# Lecture Notes: A Nanobody Interface on a Bacterial PIN-Domain Protein

The surface covered by the binder was a mixed one. Target helices supplied a greasy strip (Ile119, Leu123, Val152, Val155 and Leu159), edged by the positive charges of Arg102, Arg105, Lys151 and Arg158. Loops added the acidic pair Asp100 and Asp101, along with Gly117, Trp147 and Leu148.

The target was a putative nucleic acid-binding protein from bacteria that contains a PIN domain, a fold often found in enzymes that cut RNA. The binder was a nanobody, a single antibody domain that reaches its target through three loops, CDR1 to CDR3. All structures and all changes in binding described here were computed, not measured.

Target sequence: MKIVSNTGPIIALAKIGKLGLLKEIAPEVLIPLTIYRELFAKVGRESQVIDQALADFMRVTEVKEIDPVITIAIAGLDEGEKQAIALASTFSEELVLLLDDRAGRRVAQKLGFSTTGSIGVLLRLKEKGAIENVGLLLSEMRDRGYWLDDKVIEVAKRLAGEND

Starting binder sequence: QVQLQESGGGLVQAGGSLRLSCAASGNILIYYIMGWYRQAPGKEREFVASITRDGYTDYADSVKGRFTISRDNAKNTVYLQMNSLKPEDTAVYYCAVEQLNDDVIPTVEEYWGQGTQVTVSS

The two are predicted to dock like this:
Amino acid sequence: MKIVSNTGPIIALAKIGKLGLLKEIAPEVLIPLTIYRELFAKVGRESQVIDQALADFMRVTEVKEIDPVITIAIAGLDEGEKQAIALASTFSEELVLLLDDRAGRRVAQKLGFSTTGSIGVLLRLKEKGAIENVGLLLSEMRDRGYWLDDKVIEVAKRLAGEND
Amino acid sequence: QVQLQESGGGLVQAGGSLRLSCAASGNILIYYIMGWYRQAPGKEREFVASITRDGYTDYADSVKGRFTISRDNAKNTVYLQMNSLKPEDTAVYYCAVEQLNDDVIPTVEEYWGQGTQVTVSS
């Protein structure tokens, strides 16, 4: 099983020090060259954690020739989402698209791809026992500037089986 | 949009049982909680029970041991088995869904059924 990701979830996980745990969900995380360039342009303190992941389980992958049907379906998306979905379309094996935007996820789902976002990754990691407390990590994300409403955190905690 | 259809309400004598059903249809996301709330005349709507996609349950203290929530994953349907009913359980019972939209700015979407009357007589 593979993960193909755009920029936002990688940066979010890196900021809370949990990017390395993605290998608990999938042994290989693929990013298109455009996503790599976006990461390079945006990262500050996170660069060391991202470099460590690139040396371990993350791979920069060039998007090659894709089916014209895919090209048409993704035409309205931003470039990062276009490239993530385009890359995913070149594989026949099981994969999950890690996308943090509803428009990209909706298109990917209509094309038959499994999708998740940053909160979904934390819920999956909790299910695997790789993290102990989803609520605390979401609070940490909010402290670092992410827009996370109290209701979102409350529902995520309930989904994780975390009381109070 | 998600649409909720409740059924199973009615009139029952104290000590009796009812089973409520709520079928969800429409755009159901991966991460959701389905549940039951109730509102007696002149009172605020209160939580009764909920169940997550993964089967985590929660109950209001007033119904623990008497009510059981369950779900049929294949049908996107939840059930509330209500046993040992008391007159205090008389209310309109509402099915609700809370879904996590895991977007750039994550949100929670709430959807409500029209409600079903449960009346428990002495």
């Amino acid at each position: 099983m593979k993960i193909v990701s755009n920029t936002g979830p990688i940066i979010a996980l890196a900021k809370i020090g949990k990017l390395g745990l993605l290998k608990e969900i999938a042994p290989e995380v693929l990013i298109p060259l455009t996503i790599y360039r976006e990461l390079f342009a945006k990262v500050g303190r996170e660069s060391q954690v991202i470099d460590q992941a690139l040396a371990d389980f993350m791979r920069v992958t060039e998007v090659k020739e894709i089916d014209p049907v895919i090209t048409i379906a993704i035409a309205g998306l931003d470039e990062g989402e276009k490239q993530a979905i385009a890359l995913a379309s070149t594989f026949s094996e099981e994969l999950v698209l890690l996308l943090d935007d509803r428009a990209g996820r909706r298109v990917a789902q209509k094309l038959g791809f499994s999708t998740t976002g940053s909160i979904g990754v934390l819920l999956r990691l909790k299910e695997k026992g790789a993290i102990e407390n989803v609520g605390l990590l979401l609070s940490e994300m909010r402290d670092r500037g992410y827009w996370l409403d109290d209701k979102v955190i409350e529902v995520a905690k309930r989904l994780a089986g975390e009381n109070d | 949009q998600v649409q909720l259809q409740e059924s199973g309400g009615g009139l029952v004598q104290a000590g009796g049982s009812l089973r409520l059903s709520c079928a969800a249809s429409g755009n159901i996301l991966i991460y959701y909680i389905m549940g039951w709330y109730r509102q007696a005349p002149g009172k605020e709507r209160e939580f009764v029970a909920s169940i997550t996609r993964d089967g985590y349950t929660d109950y209001a203290d007033s119904v623990k041991g008497r009510f059981t929530i369950s779900r049929d994953n294949a049908k996107n349907t939840v059930y509330l088995q209500m046993n040992s009913l008391k007159p205090e359980d008389t209310a309109v019972y509402y099915c609700a869904v809370e879904q996590l939209n895991d977007d750039v700015i994550p949100t929670v979407e709430e959807y409500w059924g029209q409600g079903t009357q449960v009346t428990v007589s002495s």

Binder residues are numbered sequentially along the chain shown, not by an antibody scheme. In the starting model, CDR3 did most of the work. Leu100, Pro106 and Val108 of the binder covered the greasy strip, while Glu98, Glu109 and Glu110 paired with target Lys151, Arg158 and Arg102. Binder Asp102 sat at the centre, its side chain hydrogen-bonded to the target backbone from Gly117 to Gly120. From CDR1, Tyr31 and Ile33 added contacts around target Leu159, and Tyr56 of CDR2 covered Ala160 and Gly161. This design was the first baseline.

## p.Asp102Val + p.Asp103Glu

This variant changed two neighbouring acids in CDR3, and the modelled interaction became much weaker. In the baseline, Asp102 held the backbone of target residues 117 to 120 through its side chain, and Asp103 did the same to the backbone of Arg102. The model gave no trustworthy placement for either new residue. Valine has no polar side-chain group with which to replace the hydrogen bonds of Asp102, which probably contributed, but the longer acid at 103 came along with it and the two effects cannot be separated. The baseline stayed as it was.

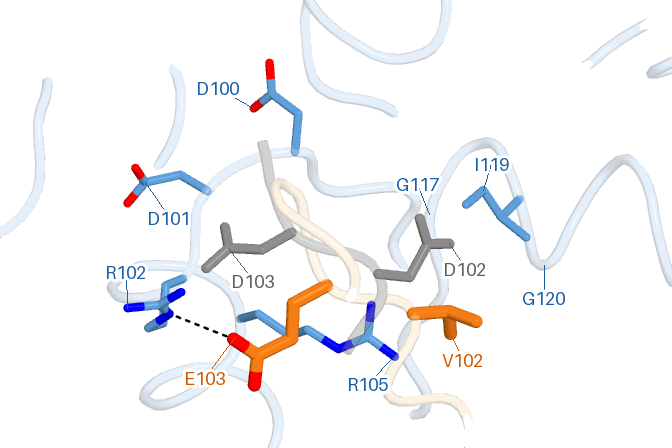
Close-up of p.Asp102Val + p.Asp103Glu, with the old side chains in gray, the new ones in orange and target residues including Arg102, Arg105, Gly117 and Gly120 in blue. The close-ups each come from a single predicted structure, whose polar contacts are dashed; the text counts only contacts that most of the models share.

## p.Ile33Thr + p.Asp103Tyr

Here one mutation fell in CDR1 and the other in CDR3. The computed binding dropped sharply. Ile33 had rested against target Arg158 and Leu159, while Asp103 had touched Asp101 and hydrogen-bonded to the backbone of Arg102. Neither replacement could be placed reliably. Threonine is smaller and more polar than isoleucine, and tyrosine is far bulkier than aspartate and carries no charge, so either swap may have hurt. The unchanged baseline went forward.

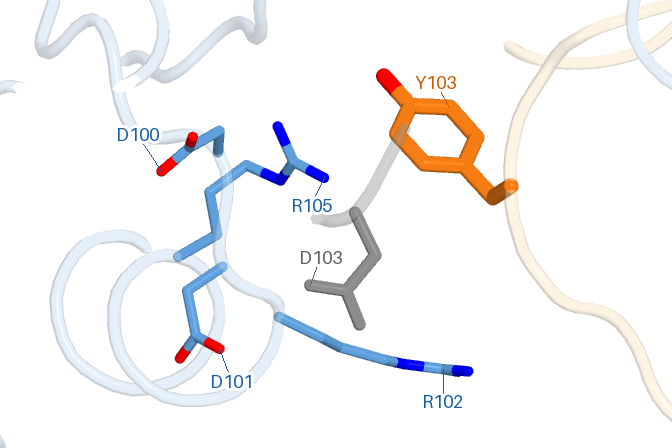
Close-up of p.Asp103Tyr, laid onto the pose of the earlier design, near target Asp100, Asp101, Arg102 and Arg105.

## p.Asp102Tyr + p.Thr107Met

Both mutations were in CDR3, and the predicted interaction was again much weaker. Asp102 was the central hydrogen-bonding residue; Thr107 had made only marginal contact with target Val152. The model could not settle the position of either new side chain. A large aromatic ring at 102 is a poor stand-in for a small acid among backbone hydrogen bonds, a likely problem, though the methionine's share remains unknown. Neither mutation was kept.

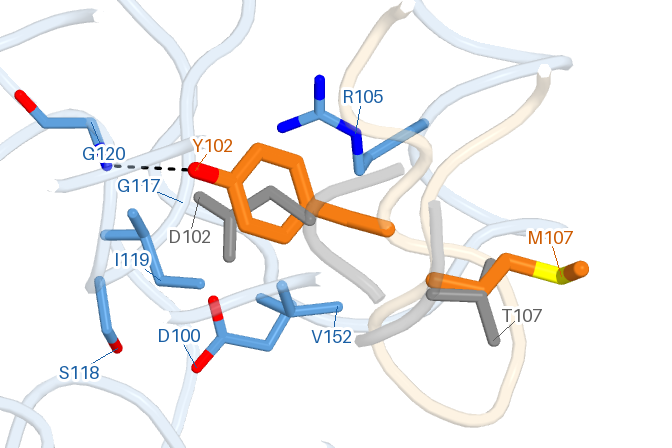
Close-up of p.Asp102Tyr + p.Thr107Met, with target residues including Arg105, Gly117, Gly120 and Val152.

## p.Glu110Tyr

A single mutation near the end of CDR3 left the modelled binding weaker. Glu110 had formed a salt bridge with target Lys151. Tyrosine only grazed that lysine, and binder Glu98 also lost its own salt bridge to it. Since tyrosine carries no negative charge, the lost attraction to Lys151 is the simplest explanation. Glu110 remained in the baseline.

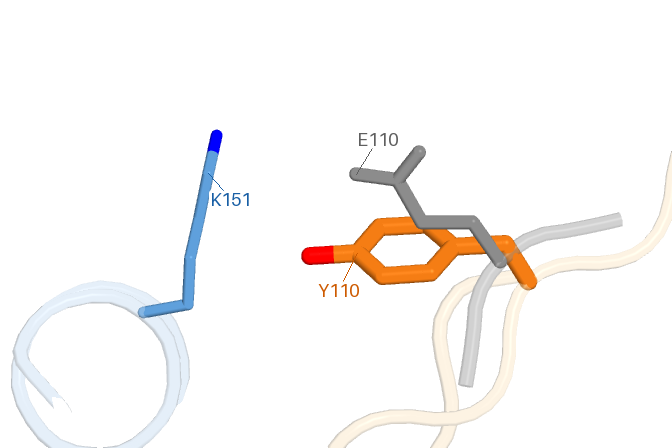
Close-up of p.Glu110Tyr beside target Lys151.

## p.Ile33Glu + p.Ile105Met

This variant paired a CDR1 mutation with one in CDR3, and it fell far below the baseline in predicted binding. Ile33 had lain against target Arg158 and Leu159, and Ile105 against Trp147. Neither new residue had a dependable modelled position. Glutamate might in principle have paired with Arg158, but it is a poor match for greasy Leu159, which may be why the swap failed to help. The change from isoleucine to methionine could also have mattered. The baseline was retained.

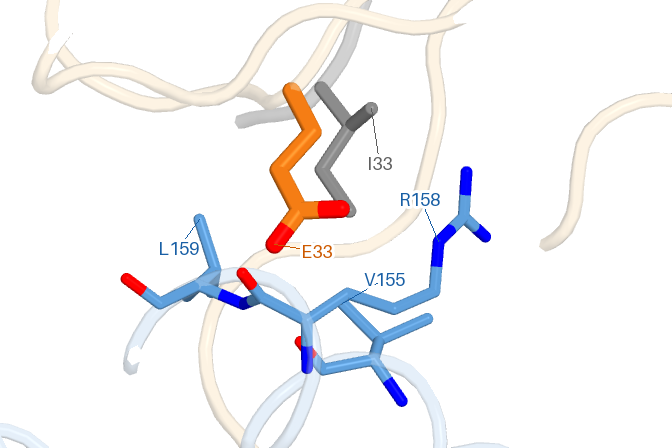
Close-up of p.Ile33Glu, laid onto the pose of the earlier design, near target Val155, Arg158 and Leu159.

## p.Asp102Asn

Asparagine is nearly the same size as aspartate but has no charge, and this lone mutation made the modelled interaction much weaker. The binder's backbone at 102 still hydrogen-bonded to target Arg105, and the side chain still touched Gly117 and Ile119. What disappeared were the side-chain hydrogen bonds to the backbone of residues 117 to 120. Their loss probably accounts for the result, and it shows that similar size alone was not enough. Asp102 stayed.

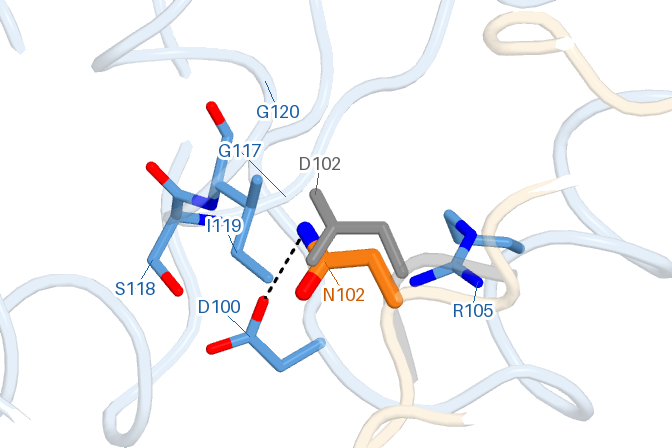
Close-up of p.Asp102Asn, with target residues including Arg105, Gly117, Ser118, Ile119 and Gly120.

## p.Pro106Gly

Removing the side chain at CDR3 position 106 greatly weakened the predicted interaction. Pro106 had filled space against target Ile119, Leu148 and Val152; glycine made only slight contact with Val152. The disturbance spread, with Leu100 leaving Ile119 and Asp102 giving up some of its contacts, although Asp102 gained a salt bridge with Arg105. The lost greasy surface is the likely cause, and the new charge pair evidently did not make up for it. The proline was kept.

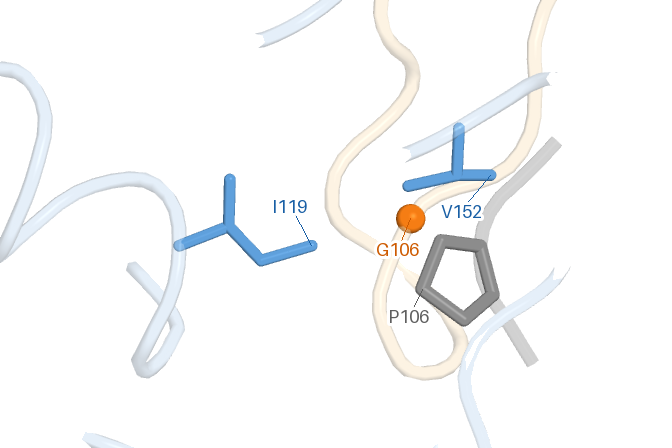
Close-up of p.Pro106Gly near target Ile119 and Val152, with the old binder laid onto the new pose.

## p.Asp102Thr

Threonine can form hydrogen bonds, yet at position 102 it left the modelled binding much weaker. Its backbone bonded to that of target Gly117 and its side chain touched Gly120, but the side-chain hydrogen bonds of Asp102 were gone. Nearby, Leu100 exchanged Ile119 for Ala156, and Asp103 gained a salt bridge with Arg105 while moving off Asp101. Threonine's shorter reach may explain the missing bonds. The baseline did not change.

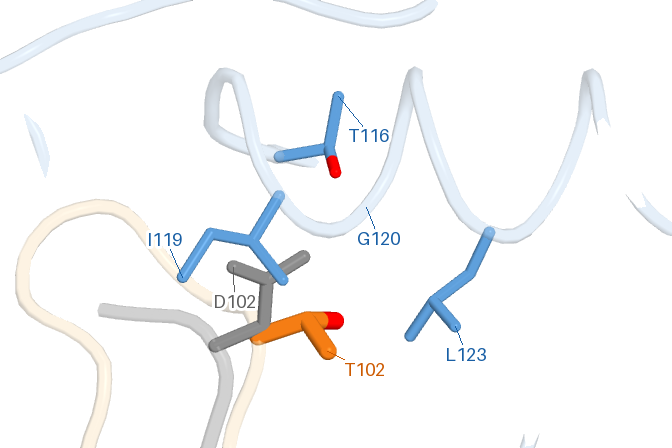
Close-up of p.Asp102Thr near target Thr116, Ile119, Gly120 and Leu123, with the old binder laid onto the new pose.

## p.Asp102Gln

With glutamine at 102, the predicted binding was essentially level with the baseline. This longer, uncharged side chain hydrogen-bonded to the backbone of target Gly117 and Gly120, and the binder's own backbone kept its bond to Arg105. Contacts with Ser118 and Ile119 were lost. The comparison with asparagine suggests that side-chain hydrogen bonds to this stretch mattered more than negative charge as such. With no gain to show, glutamine was not adopted.

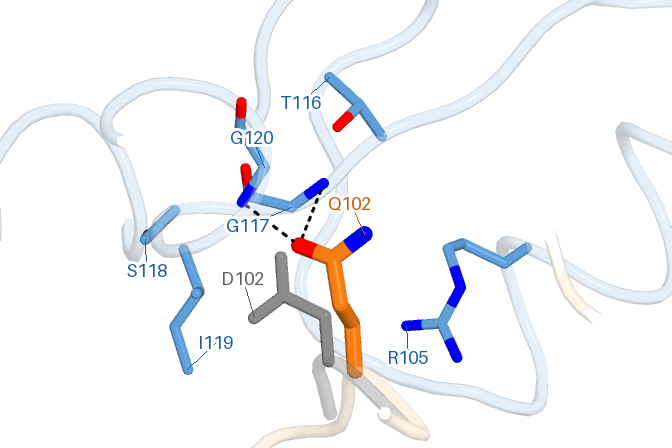
Close-up of p.Asp102Gln, with target residues including Arg105, Gly117 and Gly120.

## p.Asp103Gly + p.Pro106Ser

Two CDR3 side chains were cut down together, and the computed interaction weakened. Glycine at 103 merely brushed target Asp100 and Arg105, with the hydrogen bond to the backbone of Arg102 gone. Serine at 106 still touched Val152 but no longer reached Ile119 or Leu148. Both smaller residues offered less contact, a plausible reason for the decline, but the pairing hides how much each contributed. Asp103 and Pro106 both stayed in the baseline.

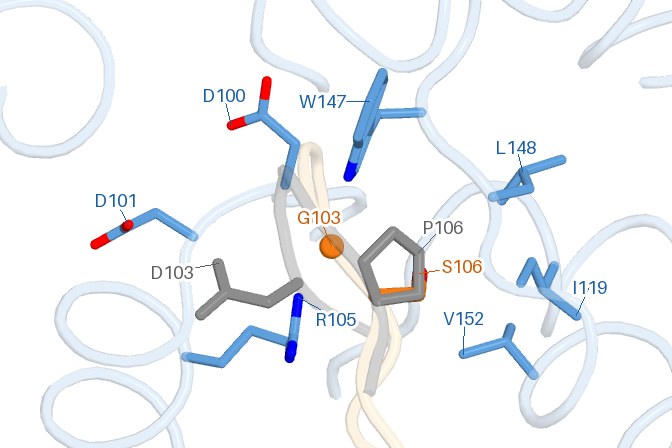
Close-up of p.Asp103Gly + p.Pro106Ser, with target residues including Arg105, Ile119, Leu148 and Val152.

## p.Tyr31Phe + p.Tyr56Ala

One tyrosine in CDR1 and another in CDR2 were replaced, and the modelled binding came out weaker. Phe31 kept its contacts with target Gly120 and Leu123 but lost Leu159. Ala56 had no lasting contact at all, where Tyr56 had covered Ala160 and Gly161. Alanine's small size fits that second loss, although the change at 31 may have contributed too. Both tyrosines were retained.

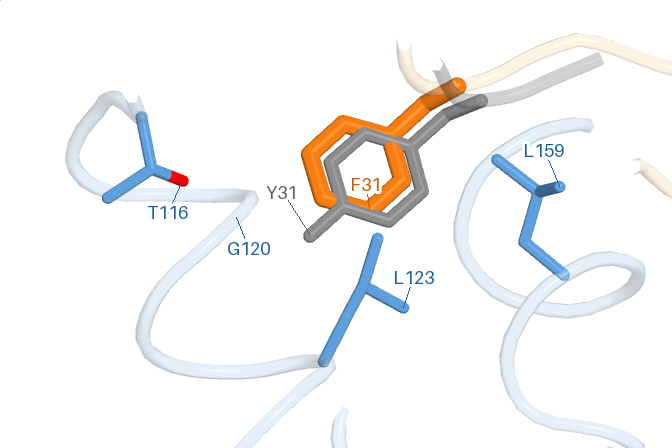
Close-up of p.Tyr31Phe near target Thr116, Gly120, Leu123 and Leu159.

## p.Tyr31Leu + p.Asn101Ile

This pair, in CDR1 and CDR3, strengthened the modelled interaction. Leu31 touched only target Leu123, fewer partners than Tyr31 had, and Ile101 stayed against Arg102 much as Asn101 had. The gains appeared next door: Leu100 spread onto Val155 and Ala156, and Asp103 formed a salt bridge with Arg105. Two greasier side chains may suit this partly greasy surface, but the credit cannot be divided between them. Both mutations entered the new baseline.

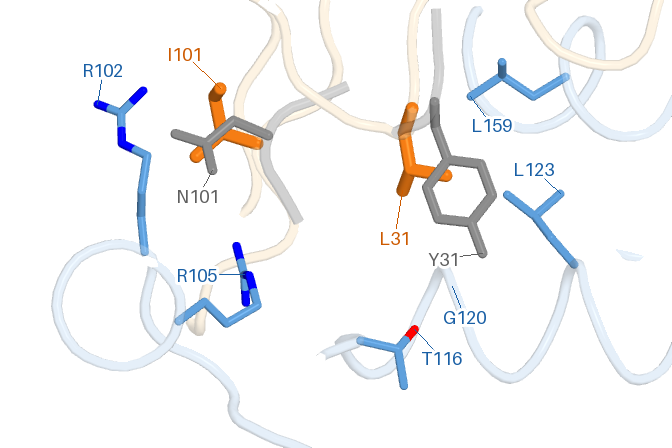
Close-up of p.Tyr31Leu + p.Asn101Ile, with target residues including Arg102, Arg105, Leu123 and Leu159.

## p.Leu29Ile + p.Tyr32Asn

Two more CDR1 mutations were added to that baseline, and the predicted binding improved again. Position 29 had no lasting target contact before or after, and position 32 made only passing contact with target Leu159 in both cases. The contacts therefore do not explain the gain, nor do they show which mutation produced it. Both were carried forward.

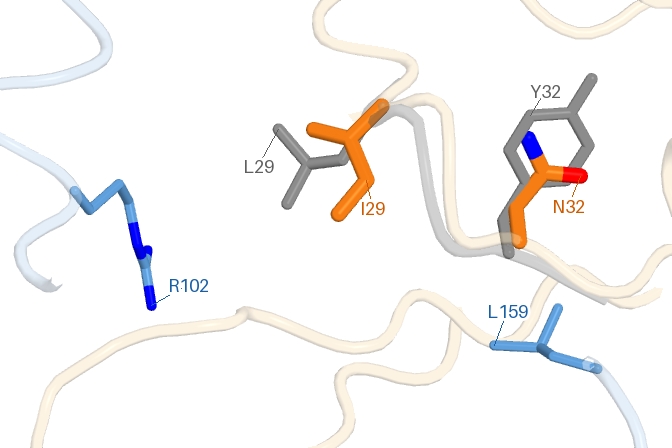
Close-up of p.Leu29Ile + p.Tyr32Asn near target Arg102 and Leu159.

## p.Tyr56Ser + p.Leu100Pro

A CDR2 mutation joined one in CDR3, and the modelled interaction became much weaker. In the current baseline, Tyr56 covered target Ala160 and Gly161, while Leu100 reached Ile119, Val155, Ala156 and Leu159. Neither serine nor proline could be positioned with any certainty. Both are smaller than the residues they replaced, so lost coverage is a reasonable suspicion, with the blame undivided. The baseline kept Tyr56 and Leu100.

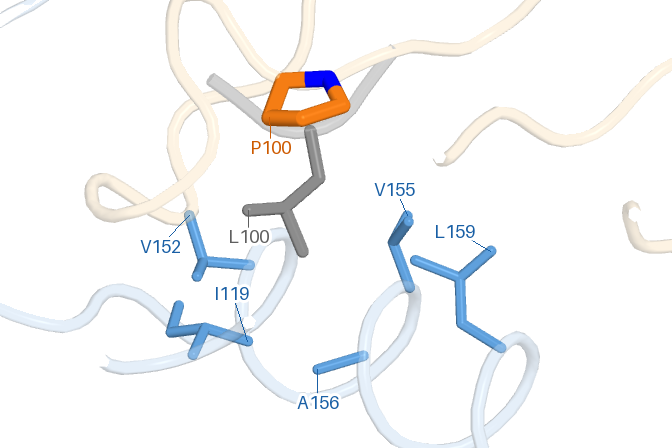
Close-up of p.Leu100Pro, laid onto the pose of the earlier design, near target residues including Ile119, Val155, Ala156 and Leu159.

## p.Val104Glu

This single CDR3 mutation made the predicted interaction stronger. Position 104 kept its backbone-to-backbone hydrogen bond with target Asp100 and still rested against that residue. Glutamate also brought a negative charge close to the negative Asp100, which would normally be unfavourable, so the listed contacts leave the improvement unexplained. The mutation was accepted into the baseline.

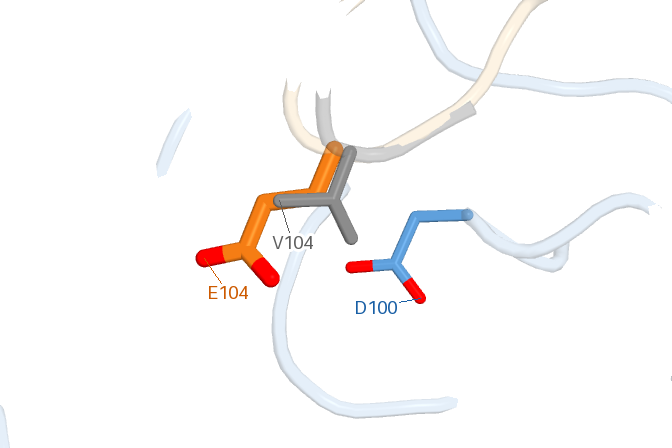
Close-up of p.Val104Glu beside target Asp100.

## The final design

The last baseline was the best design overall, with modelled binding far stronger than that of the start. It carried p.Leu29Ile, p.Tyr31Leu, p.Tyr32Asn, p.Asn101Ile and p.Val104Glu.

Final binder sequence: QVQLQESGGGLVQAGGSLRLSCAASGNIIILNIMGWYRQAPGKEREFVASITRDGYTDYADSVKGRFTISRDNAKNTVYLQMNSLKPEDTAVYYCAVEQLIDDEIPTVEEYWGQGTQVTVSS

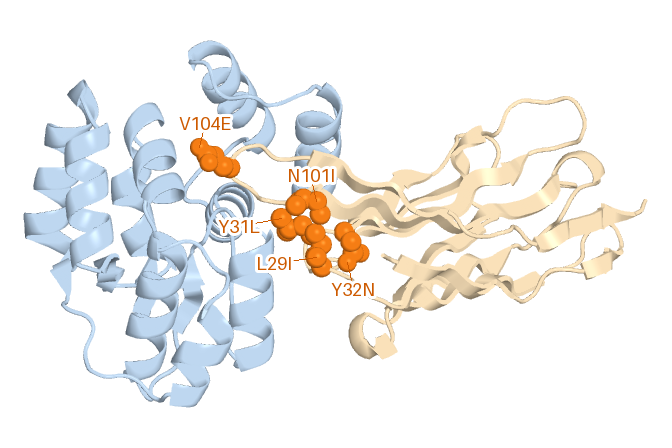
The whole final complex, with the target in pale blue, the binder in pale orange and the side chains that differ from the start as orange spheres.

## What this target wants from a binder

The predictions favor a CDR3 built around position 102, where the side chain should hydrogen-bond to the target backbone between Gly117 and Gly120. Aspartate did this, and glutamine did enough of it to hold level. Asparagine and threonine, each tested alone, lost those bonds and fared much worse. Valine and tyrosine also did badly, though each had a companion mutation.

Around that centre, the predictions favor greasy side chains against the helical strip. Proline at 106 is well supported, since glycine alone was costly. Leucine at 100 and isoleucine at 33 look worth keeping, but their replacements were tested only in pairs. Tyrosine at 56 has similar, shared support. At 31, leucine appeared in a stronger pair and phenylalanine in a weaker one, so the preference is tentative.

Acids suit the positive rim. Glu110 facing Lys151 has direct support, while Glu98 and Glu109 kept their salt bridges in the final model but were never varied. Aspartate at 103 is a sensible default, as glutamate, tyrosine and glycine all came in weaker variants, always with a partner mutation.

What to avoid, on these predictions, is stripping side chains from the greasy contacts, removing the charge that faces Lys151, or judging position 102 by size alone. Glutamate at 104 is a useful caution as well: it was favored despite lying near an acid of the target, so a contact list can guide choices without accounting for every result.